The starting design was a 75-residue minibinder that rested two helices and its C-terminal tail against the target, a RimI-like ribosomal protein S18 acetylase from Burkholderiaceae. All structures and binding changes described here were computed, and none was observed experimentally.

Target sequence: MTVEIREATYSDAETIARIHVLSWQAAYRGIMPEAFLERLFVEARLGMWQKSFQSGKLKVLLAYSDEAVVGWIAFGACRDADKDETWAEVEALYILPEFWRRGIGERLSESACSLLRSAGFSFVALWVLSENHRARGFYHRIGFDHDDSSKCITVGGTPLTEIRYRCSLMN

Starting design: GATEEELFREIRLVFMEIVEDPDSVTEEEIREIMERLKKSPVFEGLSDEEIYEYAMEFINAFLFFWRDGRRAGIQ

Computed backbone of the complex, before any changes:
């Protein structure tokens, strides 16, 4: 199976949003409330992606398999208040469930880190749900470690914890 | 009676028509949404409190997914 990485543009916003919804519905089953996940819809994310592309602050890479987008990664300057301008952030990484465990996440992450390094960033951070053990294991395998930072969020009445992972781009 | 799916579909349509910027939803916009839902035949038979509970469940879920929908997900 051959995967090609391409930069997204505004015209890809609907495809990105559709994968976003489908990936949340699969990835967070058993973590987030089922009723909340069932109510997710493309239009809720489409507008946000269109706004993000218009701002120019966020870059998205698409992974293609046989001319179909199967996953994407979104990244840019870090938004966390305790980080300076040398920090970037991976804001989201989602892959359609039937394409998991095929190295696509690693390919997307490597490409994003290459672009972030070229843009002059020294470090990259990301936030992952503490209960998302698959993603945590993936990020650890590709060189991220958590930095003991956490924050509480509430999803559909259910409290959840996010933890921050970080990686050096200088090595 | 309308199903929960039909209720949430109507709330979605009204929300998307009224709210200009999900990053800054106002109390006036929420009030306008409620007035529209109270007049909708989809919500016939529901109390104002029941309509408000459904509307706020949708709005809170929408705003969470809008603002915080970015996560380092599954590879």
């Amino acid at each position: 199976m051959t995967v090609e990485i391409r930069e997204a543009t505004y015209s890809d916003a609907e495809t990105i949003a559709r994968i976003h919804v489908l990936s949340w519905q699969a990835a967070y089953r058993g973590i987030m409330p089922e009723a909340f996940l069932e109510r997710l819809f493309v239009e809720a994310r489409l507008g946000m992606w269109q706004k993000s592309f218009q701002s120019g602050k966020l870059k998205v890479l698409l992974a293609y398999s046989d001319e179909a987008v199967v996953g994407w990664i979104a990244f840019g300057a870090c938004r966390d208040a305790d980080k300076d301008e040398t920090w970037a952030e991976v804001e989201a990484l989602y892959i359609l469930p039937e394409f998991w465990r095929r190295g696509i996440g690693e390919r997307l992450s490597e490409s994003a880190c290459s672009l972030l390094r070229s843009a002059g960033f020294s470090f990259v951070a990301l936030w992952v749900l503490s209960e998302n053990h698959r993603a945590r294991g993936f990020y650890h395998r590709i060189g991220f470690d958590h930095d003991d930072s956490s924050k509480c969020i509430t999803v559909g009445g259910t409290p959840l914890t996010e933890i921050r992972y970080r990686c050096s781009l200088m090595n | 009676g309308a199903t929960e799916e039909e209720l949430f579909r109507e709330i979605r349509l009204v929300f998307m028509e009224i709210v200009e910027d999900p990053d800054s939803v106002t109390e006036e916009e929420i009030r306008e949404i409620m007035e529209r839902l109270k007049k909708s035949p989809v919500f016939e038979g529901l109390s104002d409190e029941e309509i408000y509970e459904y509307a706020m469940e949708f709005i809170n879920a929408f705003l969470f997914f809008w603002r915080d929908g970015r996560r380092a997900g599954i590879q």

The binder's third helix laid Phe58, Phe62, Phe64 and Phe65 across a surface that included the target's Trp24, Phe36 and Phe41. Binder Glu4 and Glu57 formed salt bridges with target Arg39, and the tail hydrogen-bonded to the target's strands. Each new design was compared with the best so far, the incumbent, and every swap was in the binder.

The first design had glutamine in place of Ala61, leucine in place of Arg70 and phenylalanine in place of Ile74, and it ranked better. Gln61 still touched target Phe36. Leu70 gave up a salt bridge to target Glu91 but removed a positive charge near Arg45 and Arg79. Where Ile74 had made only glancing contacts, Phe74 packed against the target's Ala27, Tyr94 and Trp100 and formed a backbone hydrogen bond with Leu93. All three swaps were carried forward, their separate contributions unknown.

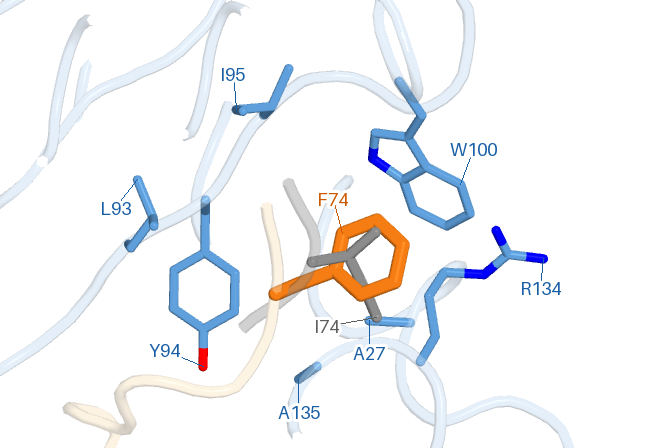
Phenylalanine (orange) in place of Ile74 (gray), with target residues in blue, including Ala27, Tyr94 and Trp100. Throughout, dashed lines are the polar contacts of just the one model drawn; the text goes by what most predictions agree on, which may be fewer bonds.

Lysine in place of Arg67, arginine in place of Leu70 and isoleucine in place of Phe74 were together predicted to be deleterious. Position 67 remained peripheral. Arg70 paired with the target's Asp80 and Glu89 but sat near the positive Arg79 and Lys151, while Ile74 lacked the ring's contact with target Tyr94.

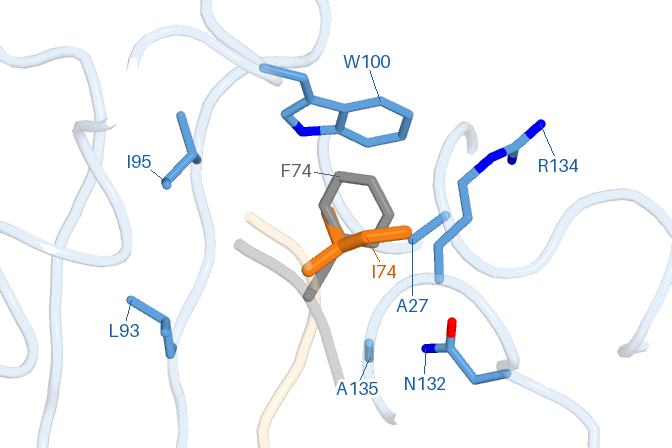
Isoleucine in place of Phe74, near target Ala27, Leu93 and Trp100.

A design with valine in place of Gln61, arginine in place of Leu70 and isoleucine in place of Phe74 ranked worse. Val61 kept the contact with target Phe36, but Arg70 approached target Arg79 without a compensating salt bridge, and Ile74 lost the backbone bond to target Leu93. Both designs that reverted positions 70 and 74 had fallen behind, suggesting that Leu70, Phe74 or both mattered.

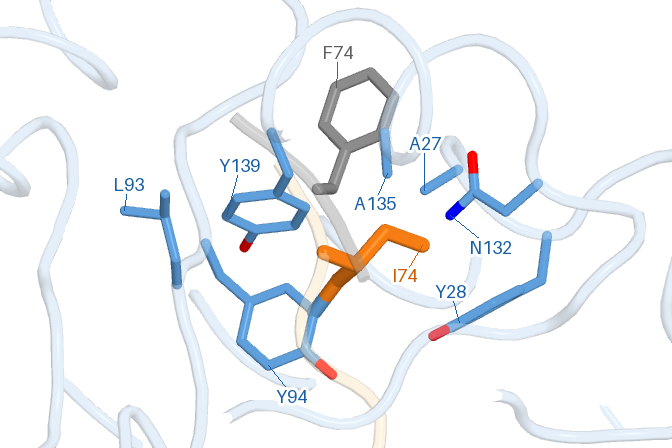
Isoleucine in place of Phe74, near target Ala27, Tyr94 and Asn132.

Glutamate in place of each of Asp23, Gln61 and Asp68 was predicted to be neutral. Glu61 gained a salt bridge to target Arg39 as binder Glu4 lost its own, perhaps an even trade. Glu23 let go of target Lys51, and position 68 stayed marginal. The incumbent stood.

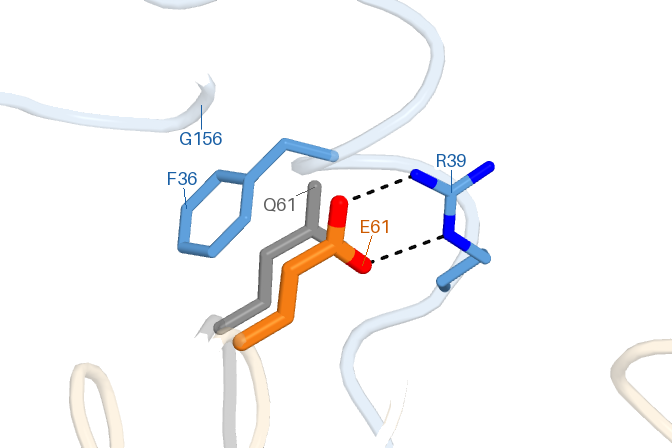
Glutamate in place of Gln61, beside target Phe36 and Arg39.

Aspartate in place of Pro22 was predicted to be advantageous. The proline had made no consistent contact, whereas Asp22 lay against the target's Lys51, hydrogen-bonded to Ser55 and formed a salt bridge with Lys57. An acid plausibly suited this lysine-rich edge, though the pose also shifted, with binder Phe8 moving from target Arg39 to Phe41 and Glu43. This design became the incumbent.

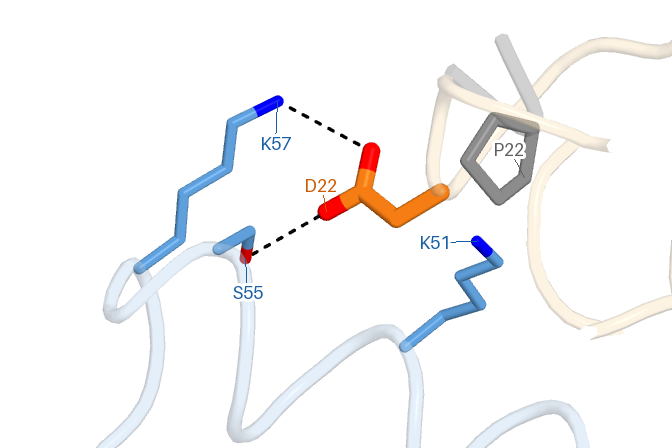
Aspartate in place of Pro22 near target Lys51, Ser55 and Lys57, with the old binder superimposed on the new pose.

Leucine in place of Met16 ranked about the same and was not kept. Both side chains lay against the target's Gln50 and Lys51, so a similarly sized nonpolar residue apparently did the same job.

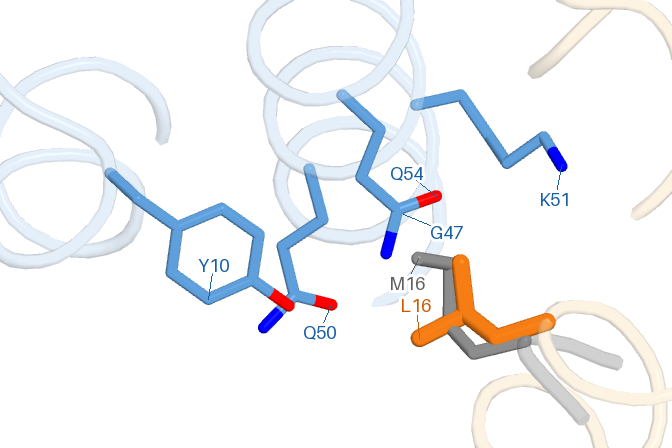
Leucine in place of Met16, against target Gln50 and Lys51.

With glutamate in place of Asp23, tyrosine in place of Gln61 and valine in place of Ala72, the next design ranked far worse. Position 23 contributed little before or after. Gln61 had hydrogen-bonded to the backbone of the target's Arg39 and Phe41, whereas Tyr61 offered only packing. Val72 touched target Trp127 but lost alanine's backbone bond to it. Either loss of hydrogen bonding could have been costly.

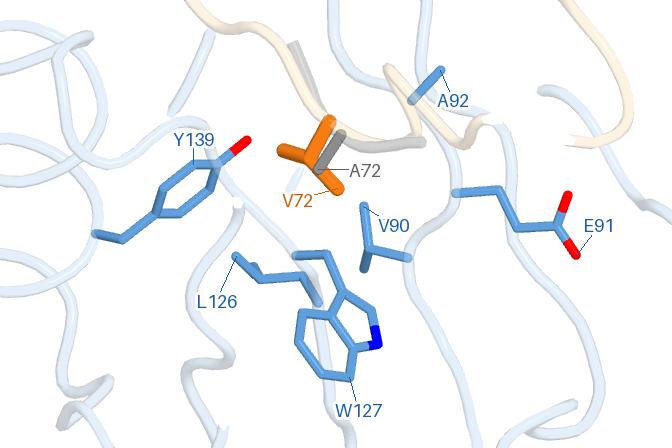
Valine in place of Ala72, near target Leu126, Trp127 and Tyr139.

Alanine in place of Glu57 was predicted to be tolerated, leaving the incumbent unchanged. It still touched target Phe41, but the salt bridge to Arg39 disappeared, as did those made by binder Glu4 and Asp22. These ion pairs seemed dispensable, although a new contact between binder Trp66 and target Lys51 may have compensated.

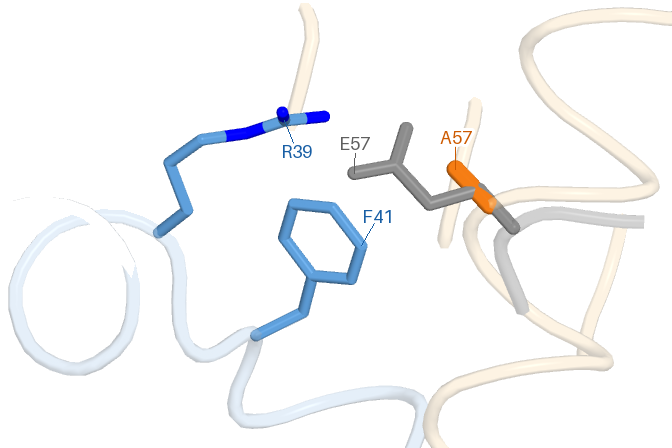
Alanine in place of Glu57, beside target Arg39 and Phe41.

Glutamate in place of Asp22, tryptophan in place of Glu57 and tyrosine in place of Phe64 were predicted to be severely damaging as a set. Glu22 retained the bonds to the target's Ser55 and Lys57, and Trp57 lay against Arg39 and Phe41 without a salt bridge. Tyr64 kept target Val155 but lost Trp24 and Phe36. Its hydroxyl may have fitted this nonpolar site poorly, though that swap was never tested alone.

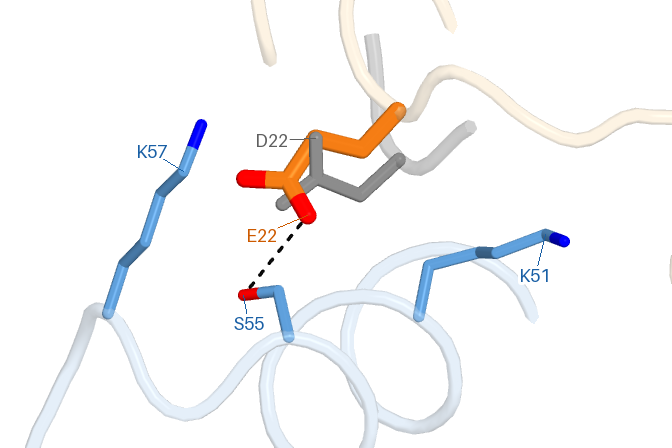
Glutamate in place of Asp22, near target Lys51, Ser55 and Lys57.

For glutamate in place of Arg71, the prediction was neutral. The arginine had paired with the target's Asp80 and Glu89 while lying near Arg79 and Lys151. The glutamate instead hydrogen-bonded to target Tyr28 and Tyr94 but approached Glu162. Each charge met a like charge, which may explain the tie, and Arg71 stayed.

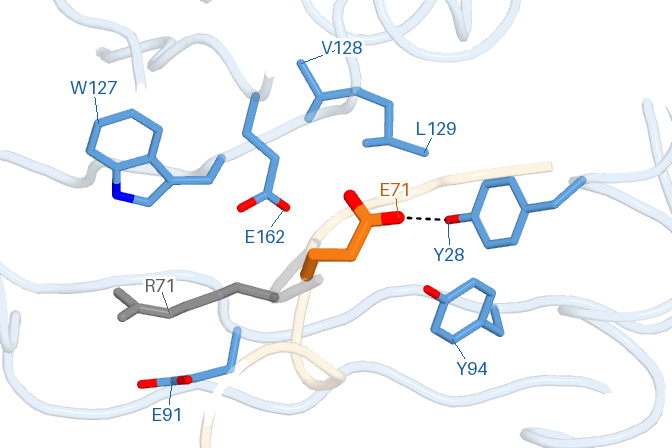
Glutamate in place of Arg71, near target Tyr28, Tyr94 and Glu162.

The design carrying leucine in place of Arg9, serine in place of Glu57 and tyrosine in place of Phe74 ranked far worse. Salt bridges to the target's Glu43 and Arg39 vanished. Tyr74 touched target Trp100, abandoning Arg134, Ala135 and the backbone bond to Leu93. Since alanine had been tolerated at 57, the other two swaps were likelier causes.

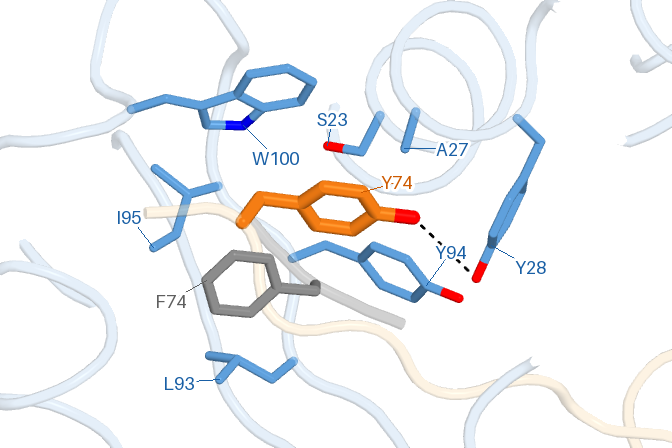
Tyrosine in place of Phe74, near target Leu93 and Trp100.

Arginine in place of Glu5, aspartate in place of Val19 and tryptophan in place of Gln75 were predicted to be tolerated. Arg5 removed a negative charge near target Glu43, Asp19 paired with target Lys51, and Trp75 moved from the target's Trp100 to Arg101, Ala135 and Phe138. Binder Asp22 lost its polar bonds, possibly offsetting these gains, and none of the swaps was kept.

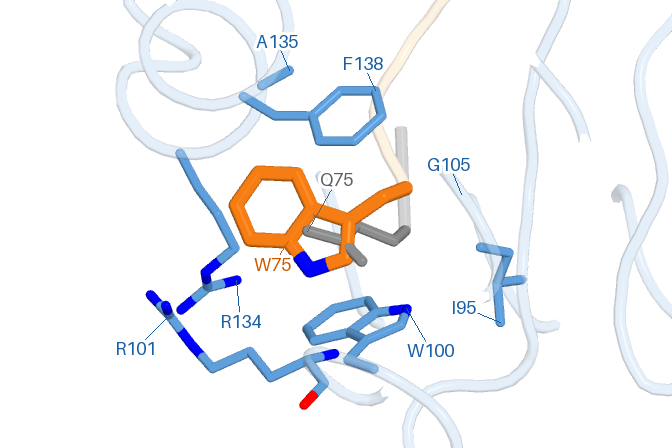
Tryptophan in place of Gln75, near target Arg101, Ala135 and Phe138.

Combining phenylalanine in place of Arg9, leucine in place of Phe15 and lysine in place of Glu57 was predicted to be deleterious. Phe9 touched target Glu43 but could not pair with its charge, Leu15 no longer reached target Lys51, and Lys57 lost the salt bridge to target Arg39. Removing Arg9 had again accompanied a decline, though again alongside other swaps.

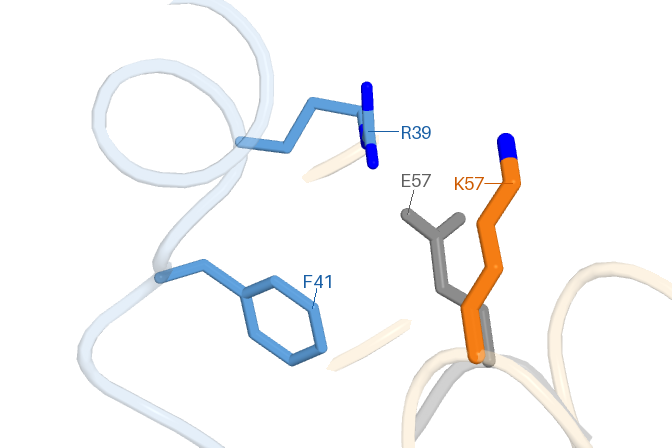
Lysine in place of Glu57, near target Arg39 and Phe41.

Tryptophan in place of Phe8, glutamate in place of Arg9 and isoleucine in place of Asp22 ranked far worse. No reliable pose emerged, so the new contacts were unknown. In the incumbent's arrangement, Glu9 would have faced the target's acidic Glu43, and Ile22 could not have made aspartate's polar bonds.

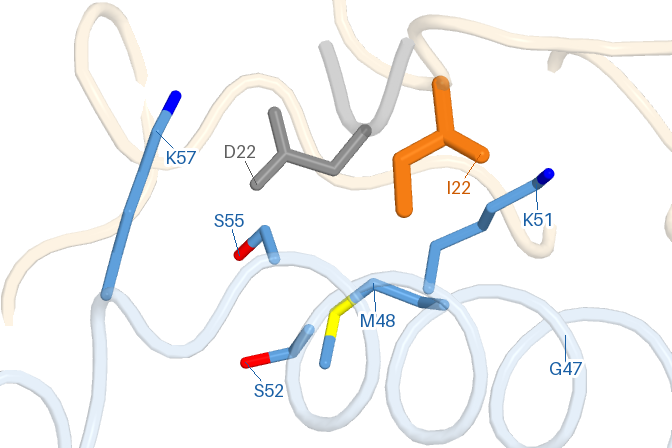
Isoleucine in place of Asp22 near target Lys51, Ser55 and Lys57, with the variant superimposed on the incumbent's pose.

Proline in place of Glu20 was predicted to be neutral and was dropped. A glancing contact with target Lys51 became a backbone hydrogen bond, while binder Asp22 lost its bonds to the target's Ser55 and Lys57. The loop seemed to have more than one workable grip on this edge.

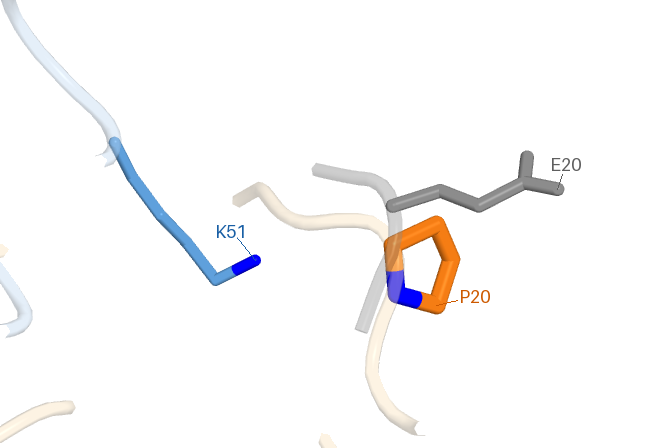
Proline in place of Glu20, beside target Lys51.

With glutamine in place of Leu70, the design ranked about the same, and leucine stayed. In the incumbent, Leu70 occupied a largely nonpolar patch including the target's Trp24, Tyr28, Met32 and Leu129, whereas Gln70 touched only Glu91. The contacts did not explain why so much packing could go at no cost.

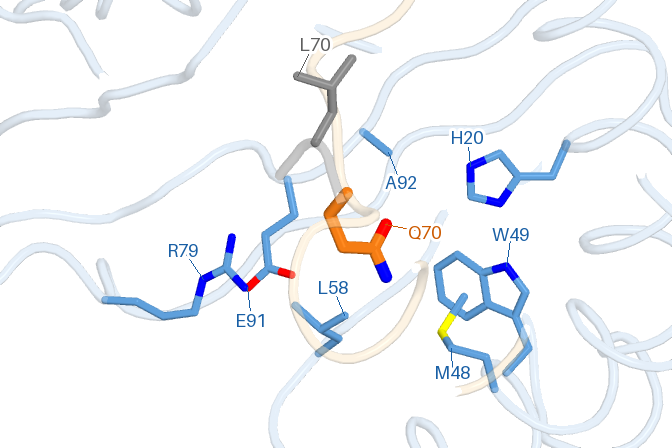
Glutamine in place of Leu70 near target Arg79 and Glu91, with the old binder superimposed on the new pose.

Leucine in place of Phe8, glutamate in place of Asp23 and leucine in place of Ala72 were jointly predicted to be beneficial, and all were kept. Leu8 retained the contacts with the target's Phe41 and Glu43, and position 23 remained peripheral. Leu72 traded a backbone bond with target Trp127 for packing against Trp24, Tyr28, Met32, Leu129 and Glu162, taking over much of Leu70's patch. Valine had not reached that patch, so leucine's extra length was a plausible, though unisolated, source of the gain.

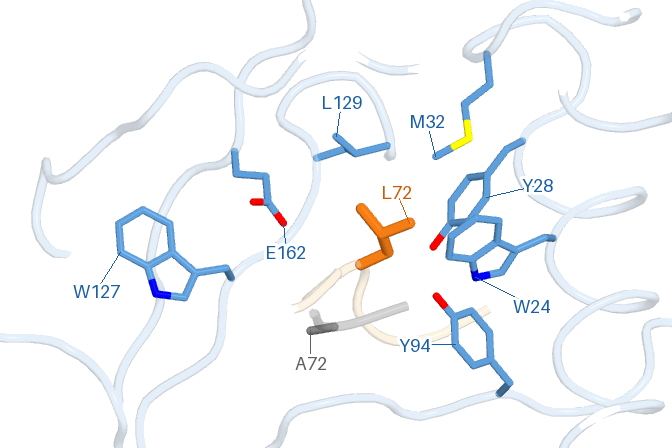
Leucine in place of Ala72, among target Trp24, Tyr28, Met32 and Leu129.

That design was the best overall. It ranked far better than the start and had a confidently predicted interface, with Leu8, Asp22, Glu23, Gln61, Leu70, Leu72 and Phe74 as its accumulated changes.

Final design: GATEEELLREIRLVFMEIVEDDESVTEEEIREIMERLKKSPVFEGLSDEEIYEYAMEFINQFLFFWRDGLRLGFQ

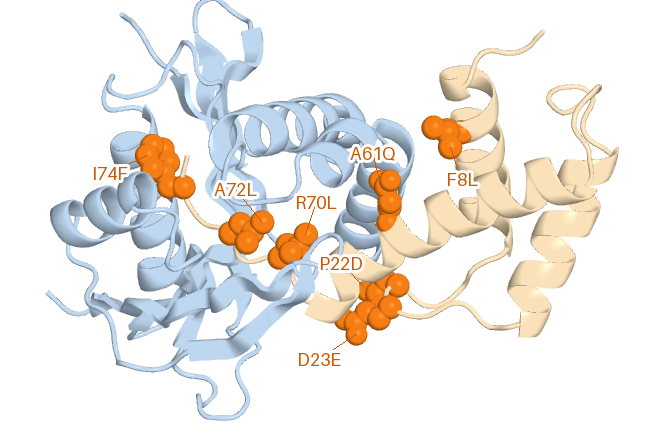
The final complex, with the target pale blue, the binder pale orange and side chains that differ from the start as orange spheres.

The predictions favored an aromatic third helix, with binder Phe58, Phe62, Phe64, Phe65 and Trp66 covering the target around Trp24, Phe36, Ala44 and Met48, and Gln61 hydrogen-bonding to the backbone at target Arg39 and Phe41. In the tail, they favored leucine at 72 for the target's Trp24, Tyr28, Met32 and Leu129 patch, phenylalanine at 74 near target Leu93 and Phe138, and an uncharged residue at 70. Around this core, they favored Arg9 facing target Glu43 and aspartate at 22 by the target's lysines. Asp22 was the only swap predicted to help on its own, although its individual bonds came and went without penalty.

Single swaps at binder positions 16, 20, 57 and 71 were tolerated, and extra salt bridges did not reliably improve the ranking. The choices to avoid, all inferred from combined swaps, were arginine at 70, tyrosine at 61, 64 or 74, valine at 72, isoleucine at 74 and the loss of Arg9.